# Designing a minibinder against a RES domain-containing protein

The target is a RES domain-containing protein from Pseudomonadota.

Target sequence: MTPATVRLDHAAASRLIPAEYARPALADLADSEAERDALDDLVGATDERLLGHADLLPGIDARELVYGVPYARLVNDAFTHARPGGARFNSGERGAWYAAFGLETAVAEVIWHHTRWLAEIDRFHDVSHRDEWVADFSGDWPDIRGDDRFAACLAADPADGYPAGQALAARLLGAGEPGLVYPSVRGAGDCLVCFRPPLVELPRPGRRLLLTWDGDPVPTVAEA

Starting binder: GKERIKKLKKVLRKHYPLFVDLAESMIKDLEENKDKYSKEERKEDIDQVEKGLNYFEDNIKPLVEKYLGPVKEIKELKERVKRLRKER

A model of the two together, with the target as the first chain:
């Protein structure tokens, strides 16, 4: 089964990242935002994992990563970290860049995952700082929106959807595809998953958000 | 303050030479292993190294020089990349 294709032309998509992961602790050493960015880029380009001093995941090669460009560490981190059971469209052997074609959709995805975690610890009291990172995406991308043949990949329960989604992603990655466009399972809009670090173009900071749970499983969302 | 700057200098002294070593390793591989890569792969790799060196020189080197003093390695590496580009 082969998905239809959609053409993307510098399509902007938003990824929400916990603020503590977006900026390493060493960034506080610098005098200005420009110096913080420079320090982060220098340290990120020389990270022990990228230099081969620590293990990379077995499914990604250091040669696939981006070097010497703004925010390279942030991009590479998405591909060099994966949960042991993976996610909807990646195995535990290789990460991917997940993003939404609208901030509201990205927020819905984050809310669902974080609220599920709070429910597992039976505590709906938390504050989460999330930074939006916007990147541009181009090319001819596989597209499963409105395609019932791939409905199993989009099952709401991760236990049901992840095996099918990961099988599709492995096939597409092996065929040399850039990634996949799919409908958000958690919100109303659309998402992409990017399989290859260089295809995350012009990563740049966006809005800063504060998600607050104060006993209710539905958080308040504010721009910070 | 004074402790912050001391810490910053220590980080820069560790990481600047590592960046130089990484860039030099990539350049050496291109200089010594012409047969390993297709012409297109080779061009892309040269472009990527040059892009990284230009970015470093424009955006990171000022930070390094502010705290560690003048550095010359990036200029030297860029000259090697120029020679690689001519050698096709």

All structures and binding effects described here are predicted by computation; none has been measured.

## Around the target's D41 and G68–P70 loop

Problem: What does Y55→K, in the binder's second helix, do to the starting design?

Solution: The predicted effect is negative, and the change is dropped. Y55 hydrogen-bonds to the target's D41 and lies against D41, G68, V69 and P70. With lysine, the model cannot place the binder reliably. A positive charge might seem to suit D41, but a flexible chain is probably a poor substitute for the broad ring.

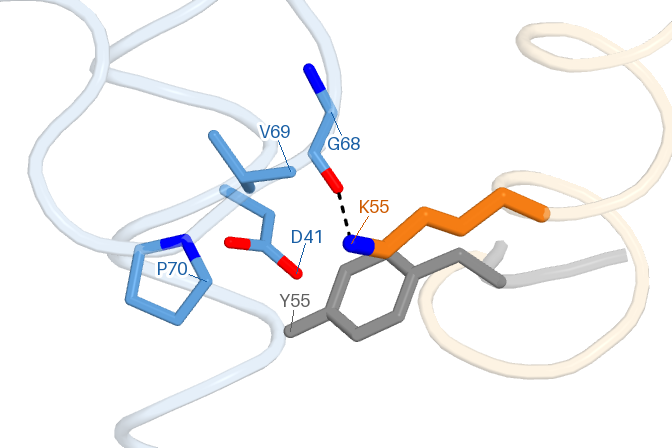
Y55→K beside the target's D41, G68, V69 and P70, with the old side chain gray, the new one orange and target residues blue. Only one of the repeated predictions is pictured each time, with dashes for its possible hydrogen bonds; the text follows the consensus of the predictions, so the two can differ.

Problem: How does the binder respond to L18→I in its first helix, Y37→F in a loop and K66→N in its second helix?

Solution: Predicted affinity is essentially unchanged, so the starting design remains the current lead. Isoleucine covers the target's T46 and L51 as leucine does, and either ring at 37 only grazes the target's R63. N66 gives up salt bridges to the target's D31 and E35, while the binder's Y67 moves its hydrogen bond from D31 to E35, perhaps compensating.

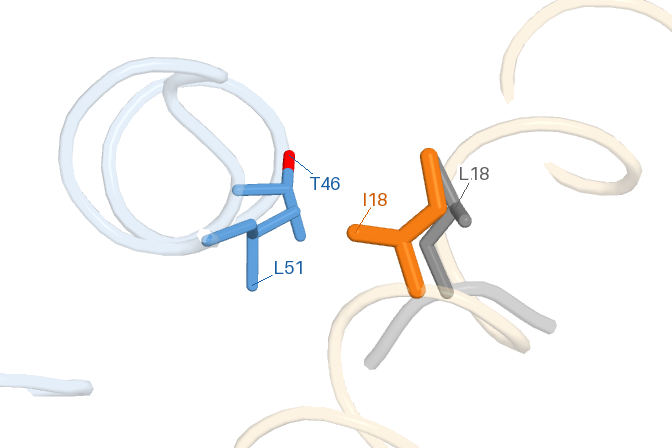
L18→I next to the target's T46 and L51.

Problem: What follows from K14→E in the first helix, with G52→F, F56→Y and K66→M in the second?

Solution: The binder is less likely to bind, by the model, and the set is discarded. No dependable docked structure emerges. Methionine cannot form K66's salt bridges, glutamate brings negative charge toward an acidic target, and a ring replacing G52 may crowd the target's G68. F56's contact with the target's L42 is also at stake. The trial cannot separate these possibilities.

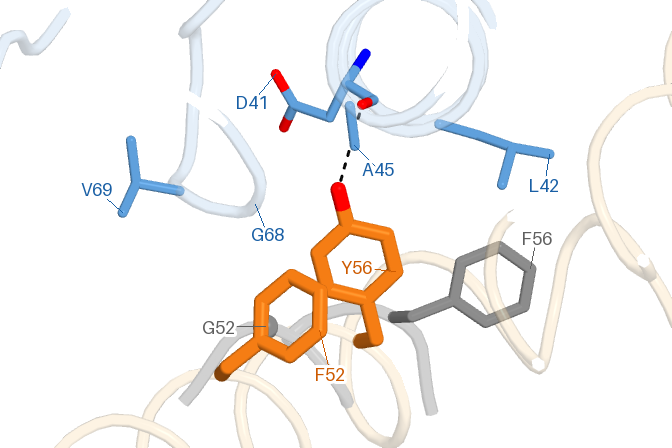
F56→Y and G52→F near the target's D41, L42, A45, G68 and V69.

Problem: What happens when Y55→F removes just a hydroxyl from the binder?

Solution: The modelled interface holds about level, and tyrosine stays. F55 loses the hydrogen bond to the target's D41 but still rests on D41, V69 and P70. Together with the lysine trial, this suggests that the ring matters more than the hydroxyl.

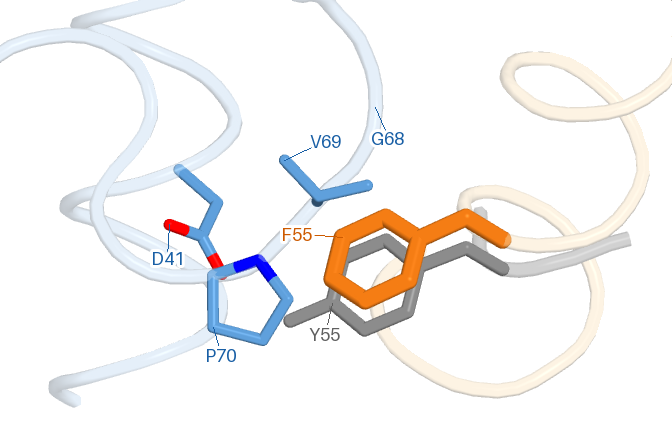
Y55→F with the target's D41, G68, V69 and P70.

## The target's L51, Y67 and neighbouring surfaces

Problem: How does the binder fare with L22→F and L30→D in the first helix and F56→W in the second?

Solution: The modelled interface improves, and this design becomes the current lead. F22 keeps leucine's contact with the target's L51 and also reaches the target's Y67. W56 settles against that same tyrosine and G68, leaving the target's L42, which the binder's F19 now covers. Position 30 has no lasting contact before or after. Larger rings plausibly fill this patch better, though no single change can take the credit.

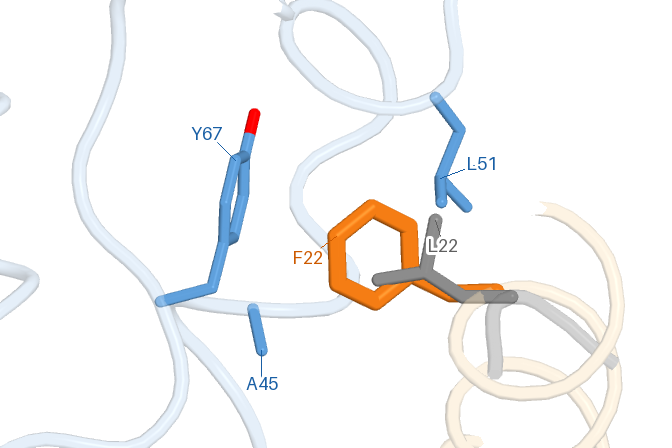
L22→F beside the target's A45, L51 and Y67.

Problem: What comes of R4→E, L12→E and F22→H in the first helix, plus L63→N in the second?

Solution: Predicted affinity is much lower, and none is kept. The model finds no convincing binding arrangement. E4 puts a like charge where arginine pairs with the target's D31. The other changes make nonpolar positions polar: L12 near the target's L39 and L42, F22 on its L51 and Y67, and L63 on its E35, A38 and L39. Repulsion and lost hydrophobic packing may both contribute.

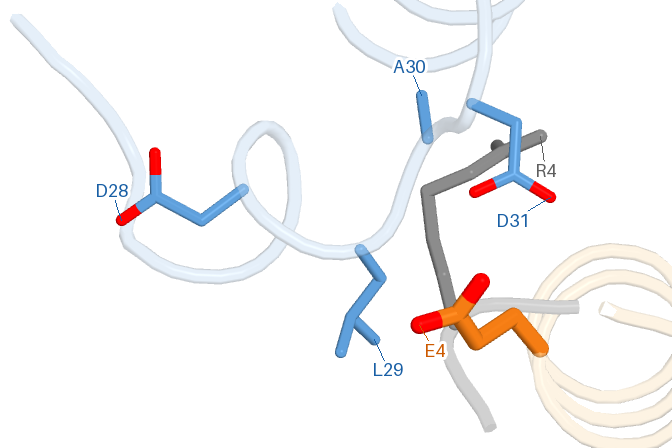
R4→E near the target's D28, L29, A30 and D31.

Problem: Does Q48→R, in the binder's second helix, make a difference?

Solution: The predicted effect is positive, and R48 joins the current lead. Glutamine only brushes the target's Y67, and arginine has no steady partner, so contacts do not explain the gain. Long-range attraction to the acidic target is one possibility.

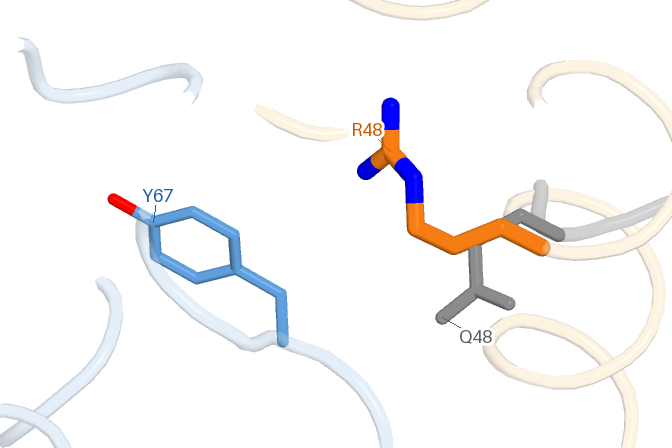
Q48→R with the target's Y67.

## Along the target's L39–T46 stretch

Problem: Where do L8→I and H15→R in the first helix, with W56→F and K66→N in the second, leave the binder?

Solution: The modelled interface deteriorates sharply, so the current lead stands. I8 keeps the target's L29 but loses L39. R15 retains histidine's contacts with the target's L42, V43 and T46, adding backbone hydrogen bonds to the latter two. F56 returns to L42, abandoning tryptophan's packing on the target's Y67 and G68 and the hydrogen bond it makes to D41 in the current lead. N66 trades its salt bridges for a hydrogen bond to E35. The losses apparently outweigh the gains.

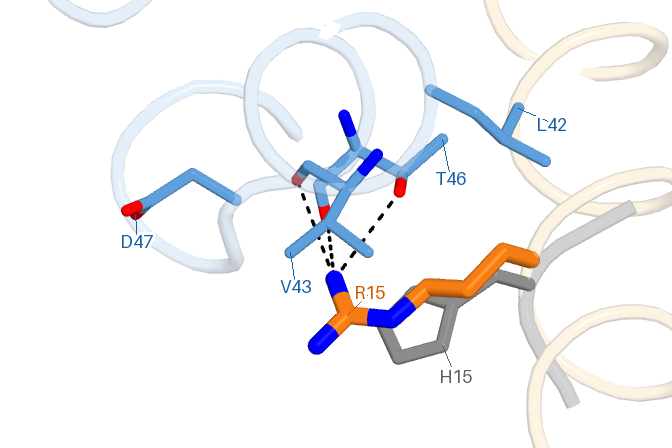
H15→R beside the target's L42, V43, T46 and D47.

Problem: What does a larger side chain do in the binder's first helix, with L12→F?

Solution: By the model, the binder is far less likely to bind, and leucine stays. L12 hardly reaches the target's L39 and L42, whereas F12 presses on both. However, the binder's L63 loses L39, and its K66 loses the salt bridge to D31. The ring may wedge into space that its neighbours need.

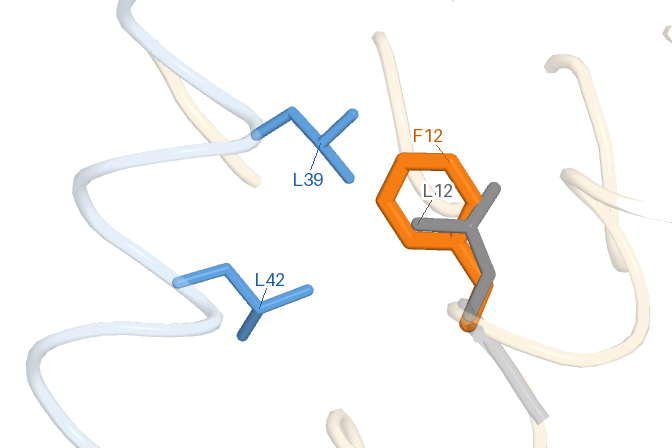
L12→F with the target's L39 and L42.

Problem: What is the effect of adding a hydroxyl in the first helix, with F19→Y?

Solution: Predicted affinity is lower, so F19 remains. Tyrosine extends the contact from the target's L42 to A45 and T46, but the binder's W56 comes away from the target's Y67 and G68. The hydroxyl gains no hydrogen bond to the target and may disturb the neighbouring rings.

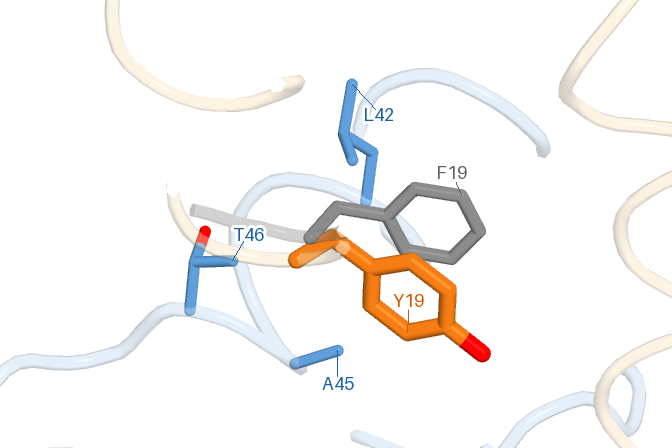
F19→Y near the target's L42, A45 and T46.

## The target's L29–A38 region and the L51 patch

Problem: How does R4→M, near the start of the binder's first helix, play out?

Solution: The modelled interface deteriorates, and arginine is retained. Methionine still touches the target's L29, but cannot reproduce R4's hydrogen bond to the L29 backbone or its salt bridge to D31. The binder's Y67 also loses the target's E35. Arginine's charged tip seems to anchor this end.

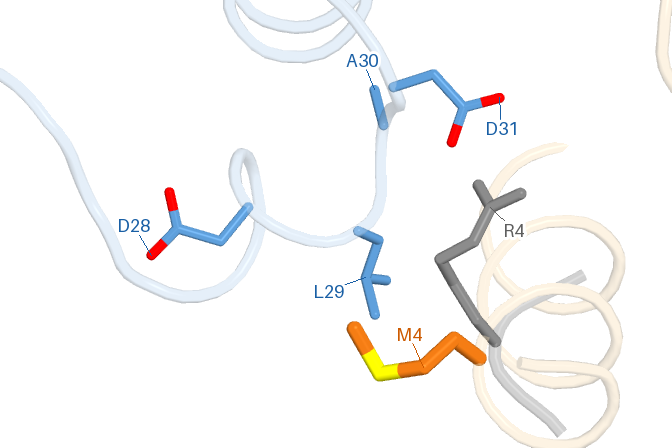
R4→M beside the target's D28, L29, A30 and D31.

Problem: What about Y16→F and L18→A in the first helix, together with I60→A in the second?

Solution: The predicted effect is strongly negative, and the set is dropped. Either ring at 16 merely skims the target's L42. A18 keeps the target's T46 but no longer reaches L51, and A60 loses isoleucine's packing on D41 and L42. The alanines probably leave gaps, although their separate costs are unknown.

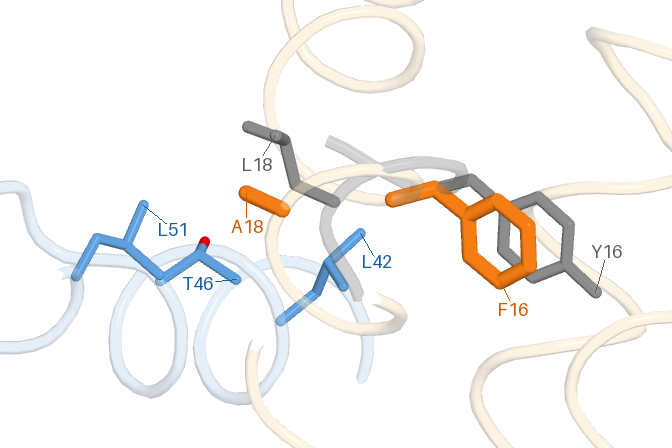
L18→A and Y16→F with the target's L42, T46 and L51.

Problem: How does a branched side chain fare in the binder's first helix, with R4→I?

Solution: The model makes binding less likely, and R4 stays. Like methionine, isoleucine keeps the packing on the target's L29 while forfeiting the backbone hydrogen bond and the D31 salt bridge. Two different nonpolar shapes give the same result, pointing to the lost polar interactions.

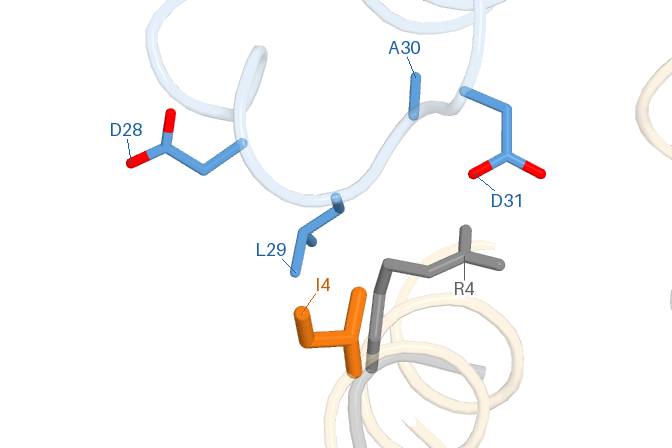
R4→I beside the target's D28, L29, A30 and D31.

Problem: What does N59→Y bring to the binder's second helix?

Solution: Predicted affinity is lower, and the current lead is kept. Both side chains make only glancing contact with the target's A38. Packing on the target's E35 passes from the binder's Y67 to its K66, which offers no clear explanation.

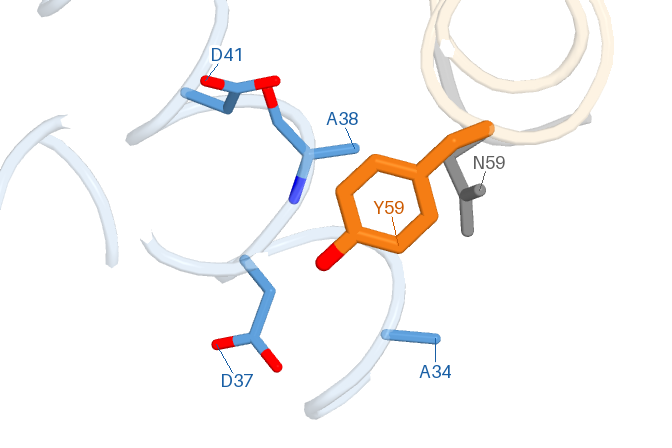
N59→Y near the target's A34, D37, A38 and D41.

## The target's L42–D47 segment

Problem: What results from L8→I, K14→R and H15→R in the binder's first helix, with K72→E in a loop?

Solution: The modelled interface improves, and all four changes are carried forward. I8 again keeps the target's L29 and loses L39. R15 gives up V43 but holds L42 and hydrogen-bonds to T46, now through the target's backbone too. Positions 14 and 72 have no steady contacts before or after.

L8→I and H15→R also appear in the earlier set with W56→F and K66→N. That suggests the latter pair caused the predicted drop there, though R14 and E72 could be helping indirectly here.

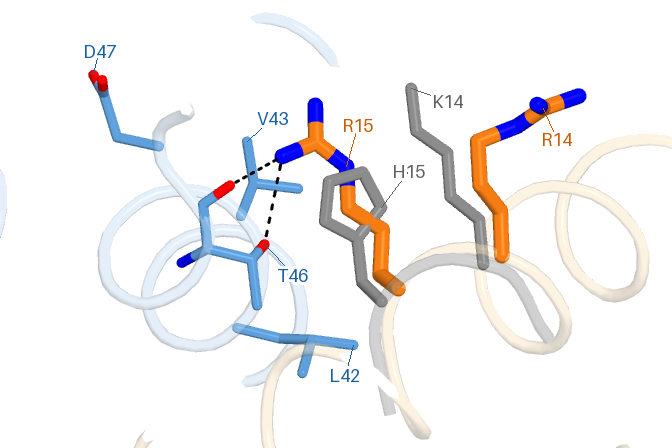
H15→R and K14→R with the target's L42, V43, T46 and D47.

## The whole interface

That last design is the best overall, with a confidently modelled interface and much higher predicted affinity than the start. It carries L8→I, K14→R, H15→R, L22→F, L30→D, Q48→R, F56→W and K72→E.

Final binder: GKERIKKIKKVLRRRYPLFVDFAESMIKDDEENKDKYSKEERKEDIDRVEKGLNYWEDNIKPLVEKYLGPVEEIKELKERVKRLRKER

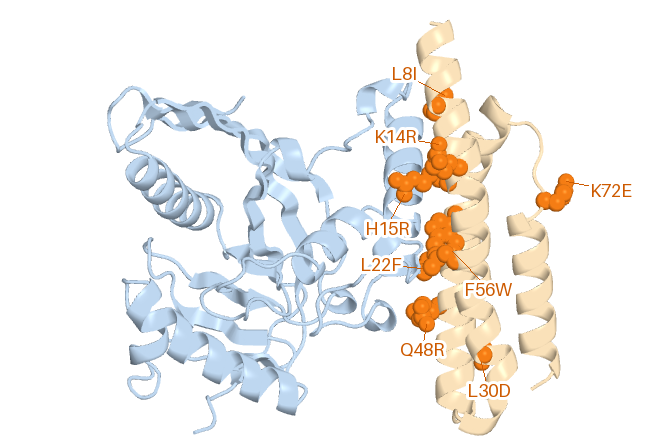
The final complex, with the target pale blue, the binder pale orange and side chains that differ from the start as orange spheres.

The predictions favor a hydrophobic centre with charged anchors. Binder positions 8, 11, 18, 60 and 63 suit medium aliphatic side chains, which cover the target's L29, L26, L51, L42 and L39, respectively. Rings suit the rest: F19 on the target's L42, F22 and W56 around its Y67, and tyrosine or phenylalanine at 55 against its V69 and P70.

Among polar positions, the predictions favor arginine at 4, facing the target's D31, and at 48, despite its lack of a steady partner. R15 at the target's T46 and K66 at its D31 and E35 belong to the best design, but neither is tested alone.

The model argues against removing the charge at 4, lysine at 55, phenylalanine at 12, and tyrosine at 19 or 59. Combined changes also warn against shrinking 18 and 60 or making the hydrophobic face polar. An added contact appears worthwhile only if the surrounding packing survives.